Researcher: The target is a winged helix-turn-helix domain-containing protein from the Terrabacteria group: MAIPDFQAFMYPFLILLKDKKEHSLQEAYSFLAEHFQLTDEEKEERLPSGKQLVYHNRIGWARTYLSKAGLLRIVRRATFVITESGQELINDPSINKLSKNDLLKYKGIQTFLKSKE

The starting nanobody, numbered sequentially rather than by an antibody scheme, is: QVQLQESGGGLVQAGDSLRLSCAASGRTYLIDEVGWFRQAPGKEREFVAGIIWDNGNTHYADFVKGRFTISRDNVKNTVYLQMNSLKPEDTAVYYCAADDAVLSYGGGDDYDYWGQGTQVTVSS

Modeller: All structures and binding outcomes here are computed, not measured.

Researcher: In the binder's CDR3, Gly108 makes a backbone hydrogen bond to target Arg77. Should I expect G108N to leave binding intact, or change it?

Modeller: Leave it intact, the prediction says. Asn108 makes the same bond, which needs no particular side chain. The starting design remains the running best.

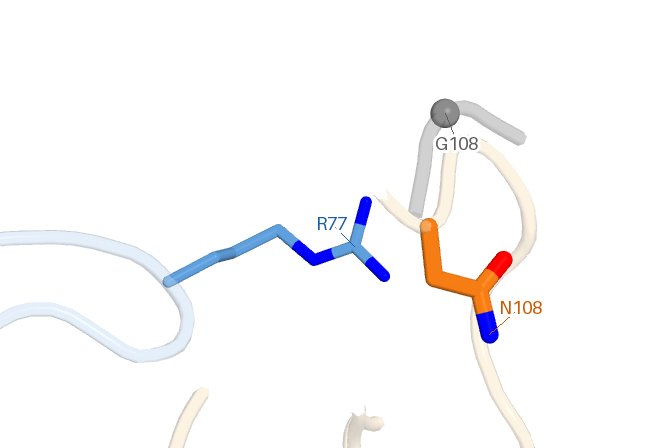
G108N beside target Arg77, with the old side chain gray, the new one orange and target residues blue. Throughout, dashed lines are the polar contacts of just the one model drawn; the description keeps to bonds found in a majority of the models.

Researcher: Binder Tyr29 in CDR1 rests against target Phe112, Ser115 and Lys116. CDR2's Asn57 grazes target Ile74, and CDR3's Ser104 grazes target Tyr29, Gln52 and His56. Is Y29F/N57S/S104D expected to increase affinity?

Modeller: Yes, an increase is expected, and this variant becomes the running best. Phe29 keeps the same partners, Ser57 has no stable contact, and binder Asp99 stops packing against target Arg77. Asp104 hydrogen-bonds to target Tyr29, Gln52 and His56 and lies against that histidine. A carboxylate among these donors plausibly explains the gain, though the three edits are not separated.

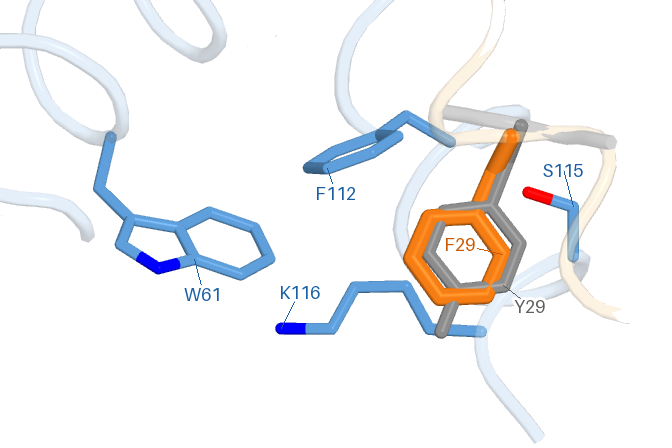
Y29F with target Trp61, Phe112, Ser115 and Lys116.

Researcher: CDR2's Asn55 now only brushes target Arg73 and Ile74. What verdict would you give N55Y?

Modeller: Unfavourable; predicted binding goes down. Tyr55 hydrogen-bonds to the backbone of target Ser67 and Leu72 and leans on Arg73, but binder Leu30 loses target Trp61. Fitting the ring may cost more elsewhere than it gains locally.

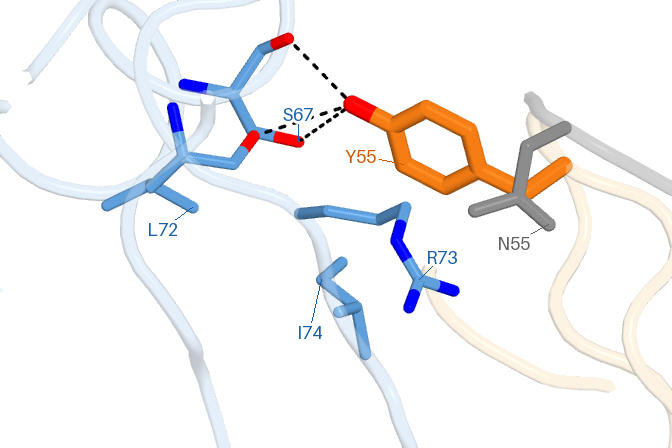
N55Y with target Ser67, Leu72, Arg73 and Ile74.

Researcher: CDR1's Asp32 forms a salt bridge with target Arg63 and touches Ile74. In CDR3, Asp99 pairs with target Arg77, while Leu103 skims target Leu25 and Gln52. Should I expect D32T/D99H/L103I to preserve binding, or change it?

Modeller: Change it, much for the worse, with no reliable pose predicted. Removing two carboxylates that pair with arginines is a likely cause, but no single edit can be blamed.

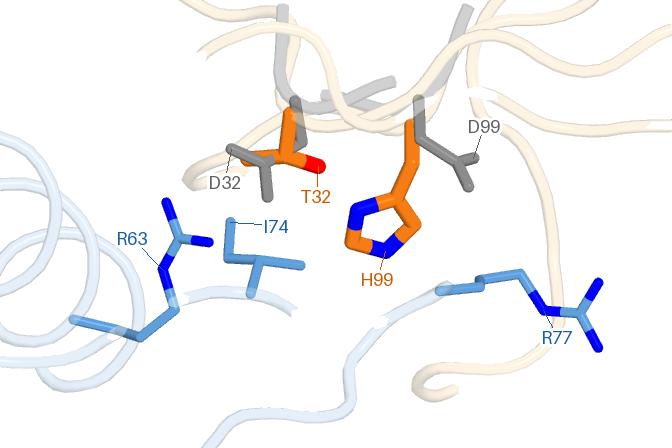
D32T and D99H with target Arg63, Ile74 and Arg77.

Researcher: Three binder residues make only marginal contact: Asn55 with target Arg73 and Ile74, Leu103 with target Leu25 and Gln52, and CDR3's Asp109 with target Arg77. Is N55G/L103D/D109G expected to increase affinity?

Modeller: No; a large decrease is expected. Gly55 has no lasting contact and Asp103 just reaches target Gln52. Target Arg77 gains a backbone bond from Gly109 and packing from Asp99, but binder Tyr105 comes off target Arg77 and Ala78. Two new glycines and a relocated charge may unsettle the loops.

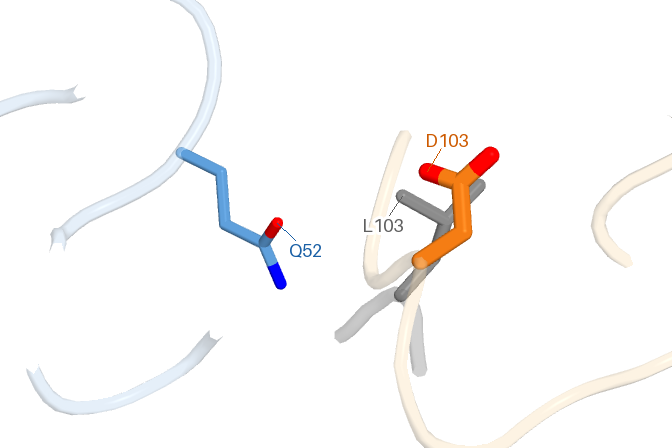
L103D beside target Gln52.

Researcher: Binder Asp104 hydrogen-bonds to target Tyr29, Gln52 and His56. What is your verdict on D104V?

Modeller: Unfavourable; modelled binding drops. Valine meets target Leu25 but cannot make those bonds, and binder Tyr105 loses target Ala78. This supports the idea that Asp104's polar contacts are useful.

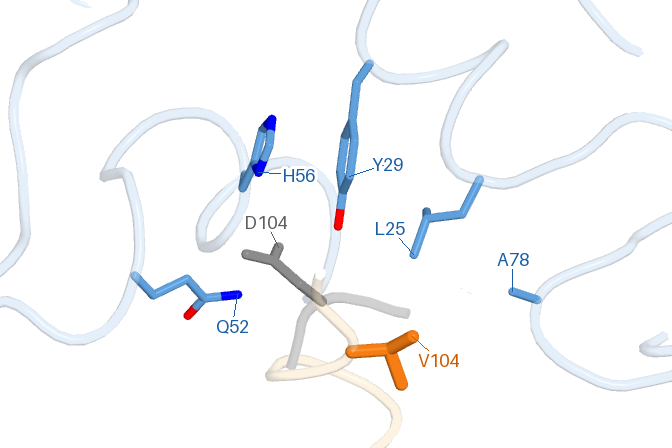
D104V with target Leu25, Tyr29, Gln52, His56 and Ala78.

Researcher: Binder Asp32 contacts target Arg63 and Ile74, Leu103 skims target Leu25 and Gln52, and CDR3's Tyr111 lies against target Arg77. Should I expect D32E/L103Y/Y111F to leave binding intact, or change it?

Modeller: Expect it to stay intact, so the running best stands. Glu32 keeps both contacts and adds a bond to target Ala78's backbone, Tyr103 reaches target Leu47 and Trp61, and Phe111 still covers target Arg77. However, binder Ala101 loses target Thr64, and Val102 loses target Asn57 and Gly60. Gains and losses may cancel.

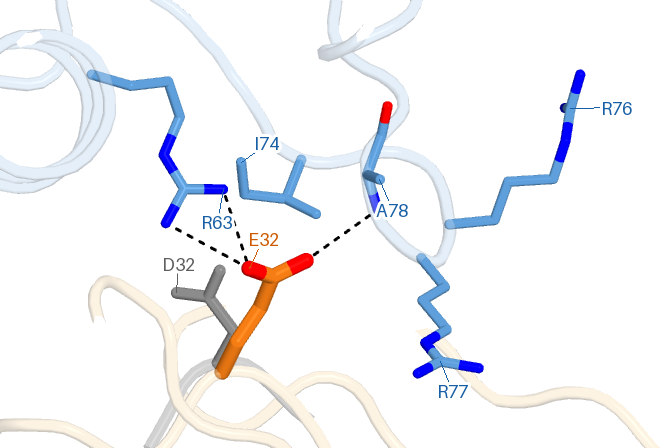
D32E with target Arg63, Ile74, Arg76, Arg77 and Ala78.

Researcher: In the running best, binder Gly108 still bonds through its backbone to target Arg77. Is G108N expected to increase affinity in this background?

Modeller: Yes, an increase is expected, and G108N joins the running best. Asn108 keeps the bond, and binder Gly107 adds another backbone bond to the same arginine. Asparagine may favour a loop shape that presents both. Since this edit is neutral in the starting design, its effect appears to depend on context.

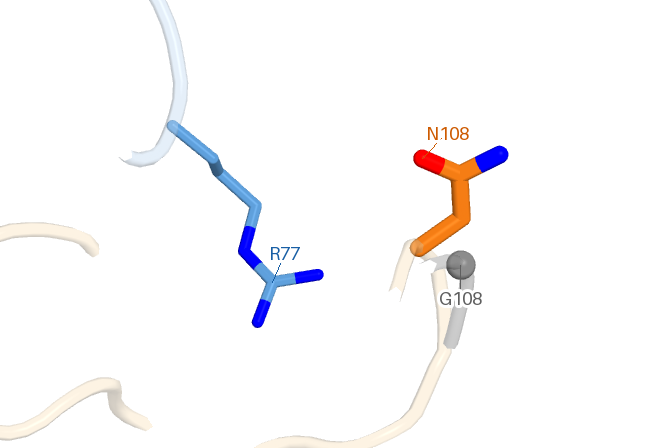
G108N beside target Arg77.

Researcher: CDR3's Ala101 has a backbone bond to target Arg63 and sits against Thr64. What verdict would you give A101D?

Modeller: Strongly unfavourable; predicted binding falls, and no convincing pose emerges. There is probably too little room against this target helix for a larger, charged side chain.

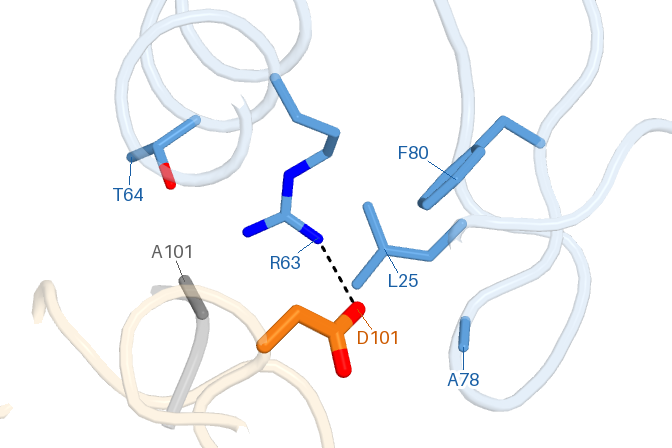
A101D with target Leu25, Arg63, Thr64, Ala78 and Phe80.

Researcher: Binder Asn55 now hydrogen-bonds to target Ile74's backbone. Binder Gly107 and Tyr111 hold target Arg77, by a backbone bond and by packing respectively. Should I expect N55R/G107R/Y111G to preserve binding, or change it?

Modeller: Change it, greatly for the worse; the prediction cannot place the binder with confidence. The new arginines may be repelled by the target's Arg73, Arg76 and Arg77, and Tyr111's ring is gone too. Their separate effects are unknown.

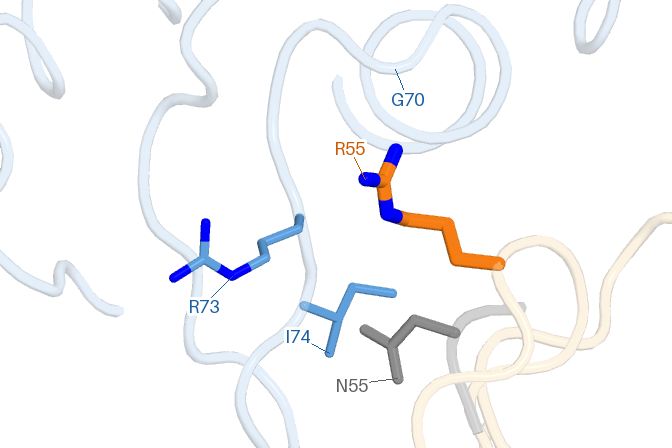
N55R with target Gly70, Arg73 and Ile74.

Researcher: Binder Phe29 lies against target Phe112, Ser115 and Lys116, while Asn55 bonds to target Ile74 and Gly107 to target Arg77. Is F29M/N55D/G107F expected to increase affinity?

Modeller: No; a steep decrease is expected. Met29 gains a backbone bond to target Lys68 but loses Lys116, and Asp55 and Phe107 retain only glancing contact. These losses apparently outweigh gains elsewhere, including a backbone bond from binder Gly106 to target Arg77.

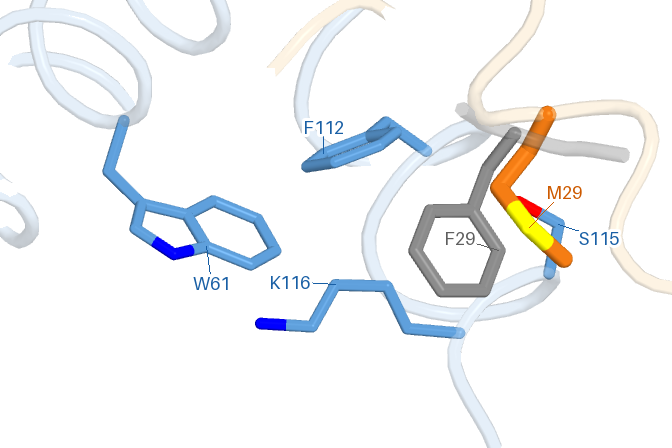
F29M with target Trp61, Phe112, Ser115 and Lys116.

Researcher: CDR3's Val102 nestles against target Asn57, Gly60 and Trp61, with a backbone bond to Gln52. How would you judge V102S?

Modeller: Very unfavourable; computed binding drops, leaving no dependable pose. Valine probably fills the space over the target's glycine and beside its tryptophan, which small, polar serine would cover poorly.

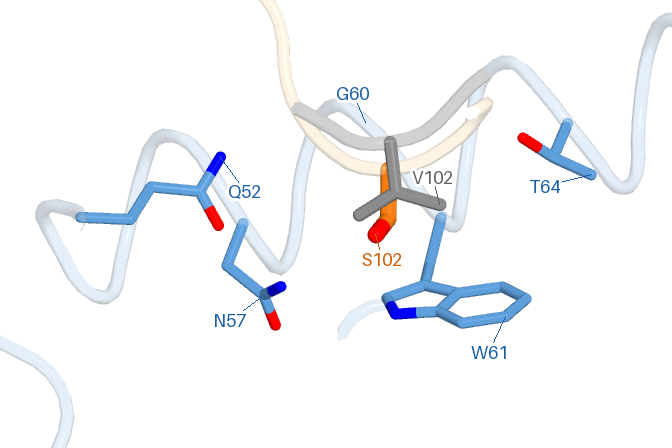
V102S with target Gln52, Asn57, Gly60, Trp61 and Thr64.

Researcher: Binder Asp32 pairs with target Arg63 and, like CDR2's Ile52, touches target Ile74. CDR3's Asp110 has a backbone bond to target Arg77. Should I expect D32E/I52F/D110E to leave binding intact, or change it?

Modeller: Expect a change for the worse. Glu32 keeps its contacts, and Phe52 touches target Ile74 and Arg76. But Glu110 and binder Asn108 lose their bonds to target Arg77, binder Glu33 slips off it, and Asn55 loses its bond to target Ile74. These losses may explain the decline, though which edit causes them is unclear.

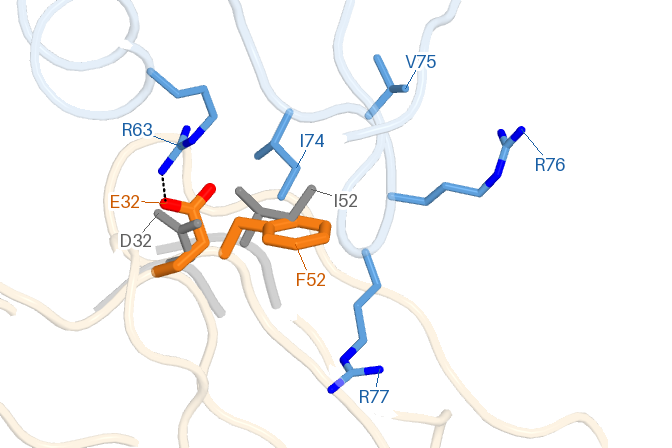
I52F and D32E with target Arg63, Ile74, Val75, Arg76 and Arg77.

Researcher: Binder Asp99 forms a salt bridge with target Arg77. Is D99E expected to increase affinity?

Modeller: No; a large decrease is expected, although the bridge survives. Binder Leu30 loses target Trp61, and binder Glu33 loses target Arg77. The longer side chain may shift the binder, but the contacts do not fully explain so large a drop.

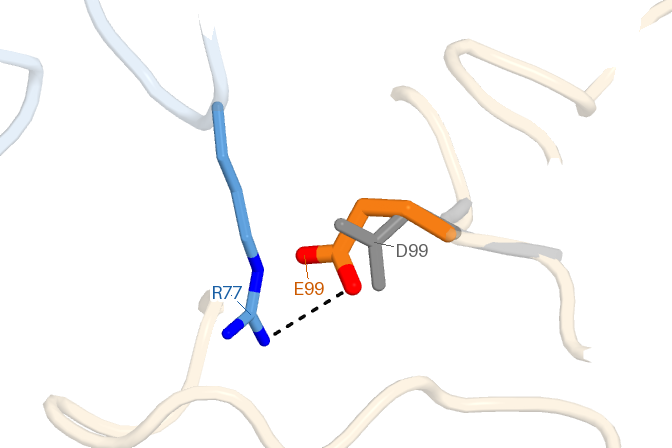
D99E beside target Arg77.

Researcher: Binder Asp32 and Ile52 both touch target Ile74. Asp32 also pairs with target Arg63, and CDR2's Asp54 with target Lys68. What verdict would you give D32T/I52L/D54E?

Modeller: Unfavourable; predicted binding goes down sharply. Thr32 still touches target Ile74, Leu52 moves to target Arg76, and Glu54 hydrogen-bonds to target Ser67. Both salt bridges vanish, as does binder Asn55's bond to the target backbone. The lost charge pairing is a plausible cause.

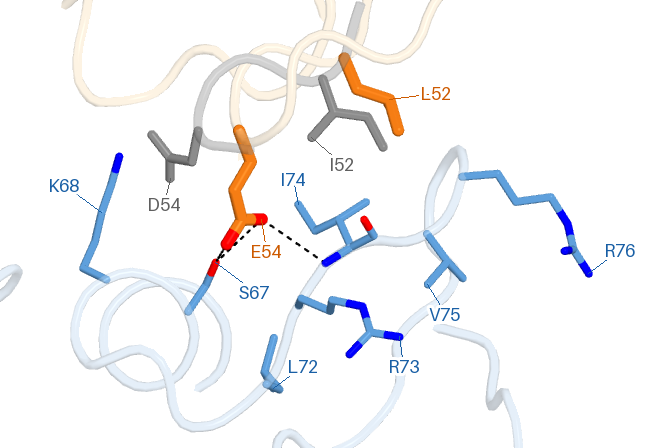
I52L and D54E with target Ser67, Lys68, Ile74 and Arg76.

Researcher: Binder Phe29 meets target Phe112, Ser115 and Lys116, Ile52 meets target Ile74, and Asp104 bonds to target Tyr29, Gln52 and His56. Should I expect F29Y/I52H/D104N to preserve binding, or change it?

Modeller: Change it, much for the worse, by prediction. Binder Tyr29 and His52 keep the old contacts, but Asn104 merely grazes target Gln52, and binder Tyr105 leaves target Arg77. This suggests that the polar site prefers a carboxylate to an amide, although the other edits may contribute.

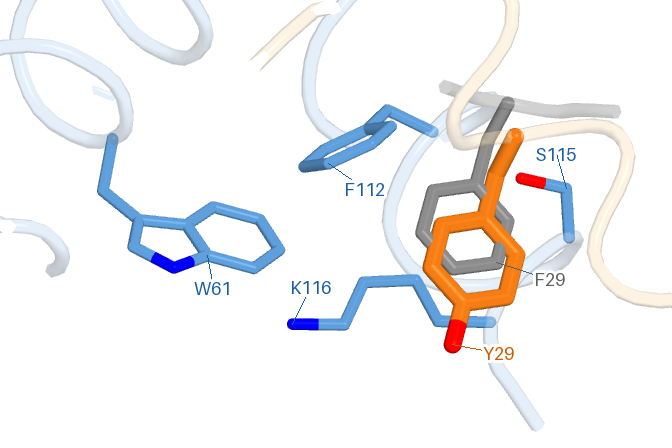
F29Y with target Trp61, Phe112, Ser115 and Lys116.

Researcher: Binder Phe29 spans target Phe112, Ser115 and Lys116. Is F29V alone expected to increase affinity?

Modeller: No; a large decrease is expected. Like methionine, valine keeps target Phe112 and Ser115 and gains a backbone bond to Lys68, but loses Lys116. An aromatic ring seems to cover this helix better.

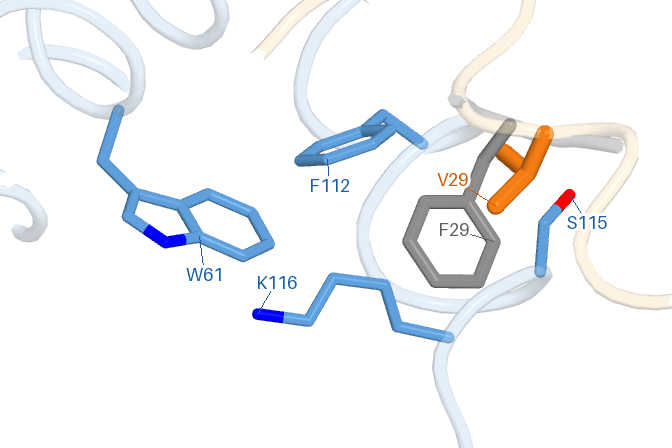
F29V with target Trp61, Phe112, Ser115 and Lys116.

Researcher: Which design is best overall?

Modeller: The one carrying Y29F/N57S/S104D/G108N. It is predicted to bind far better than the start, with moderate confidence in its interface: QVQLQESGGGLVQAGDSLRLSCAASGRTFLIDEVGWFRQAPGKEREFVAGIIWDNGSTHYADFVKGRFTISRDNVKNTVYLQMNSLKPEDTAVYYCAADDAVLDYGGNDDYDYWGQGTQVTVSS

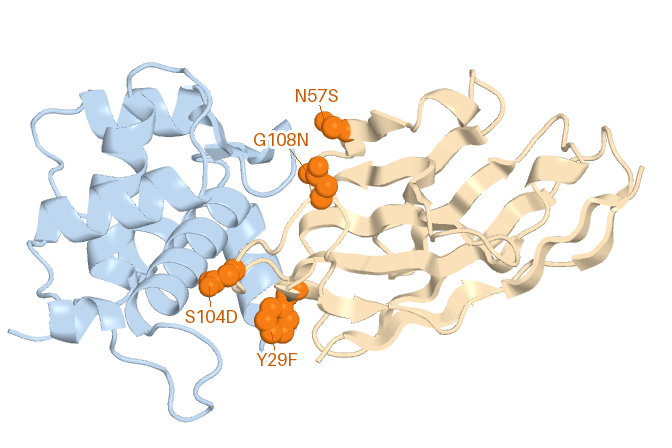
The final complex, with the target pale blue, the binder pale orange and side chains that differ from the start as orange spheres.

Researcher: What does this target want from a binder?

Modeller: The predictions favour precisely placed acidic side chains: binder Asp32, Asp54 and Asp99 opposite target Arg63, Lys68 and Arg77, and Asp104 among target Tyr29, Gln52 and His56. Length can matter, since glutamate is tolerated at 32 in one combination but costly at 99.

Against the target's helices, they favour an aromatic ring at binder position 29, small alanine at 101 and hydrophobic valine at 102. Around target Arg77, they favour backbone bonds from binder Gly107, Asn108 and Asp110, with rings at 105 and 111.

They argue against aspartate at binder position 101, serine at 102, valine at 29 or 104, and tyrosine at 55. Less certainly, because those edits come in groups, they also discourage removing the salt bridges or adding positive charge near the target's arginines.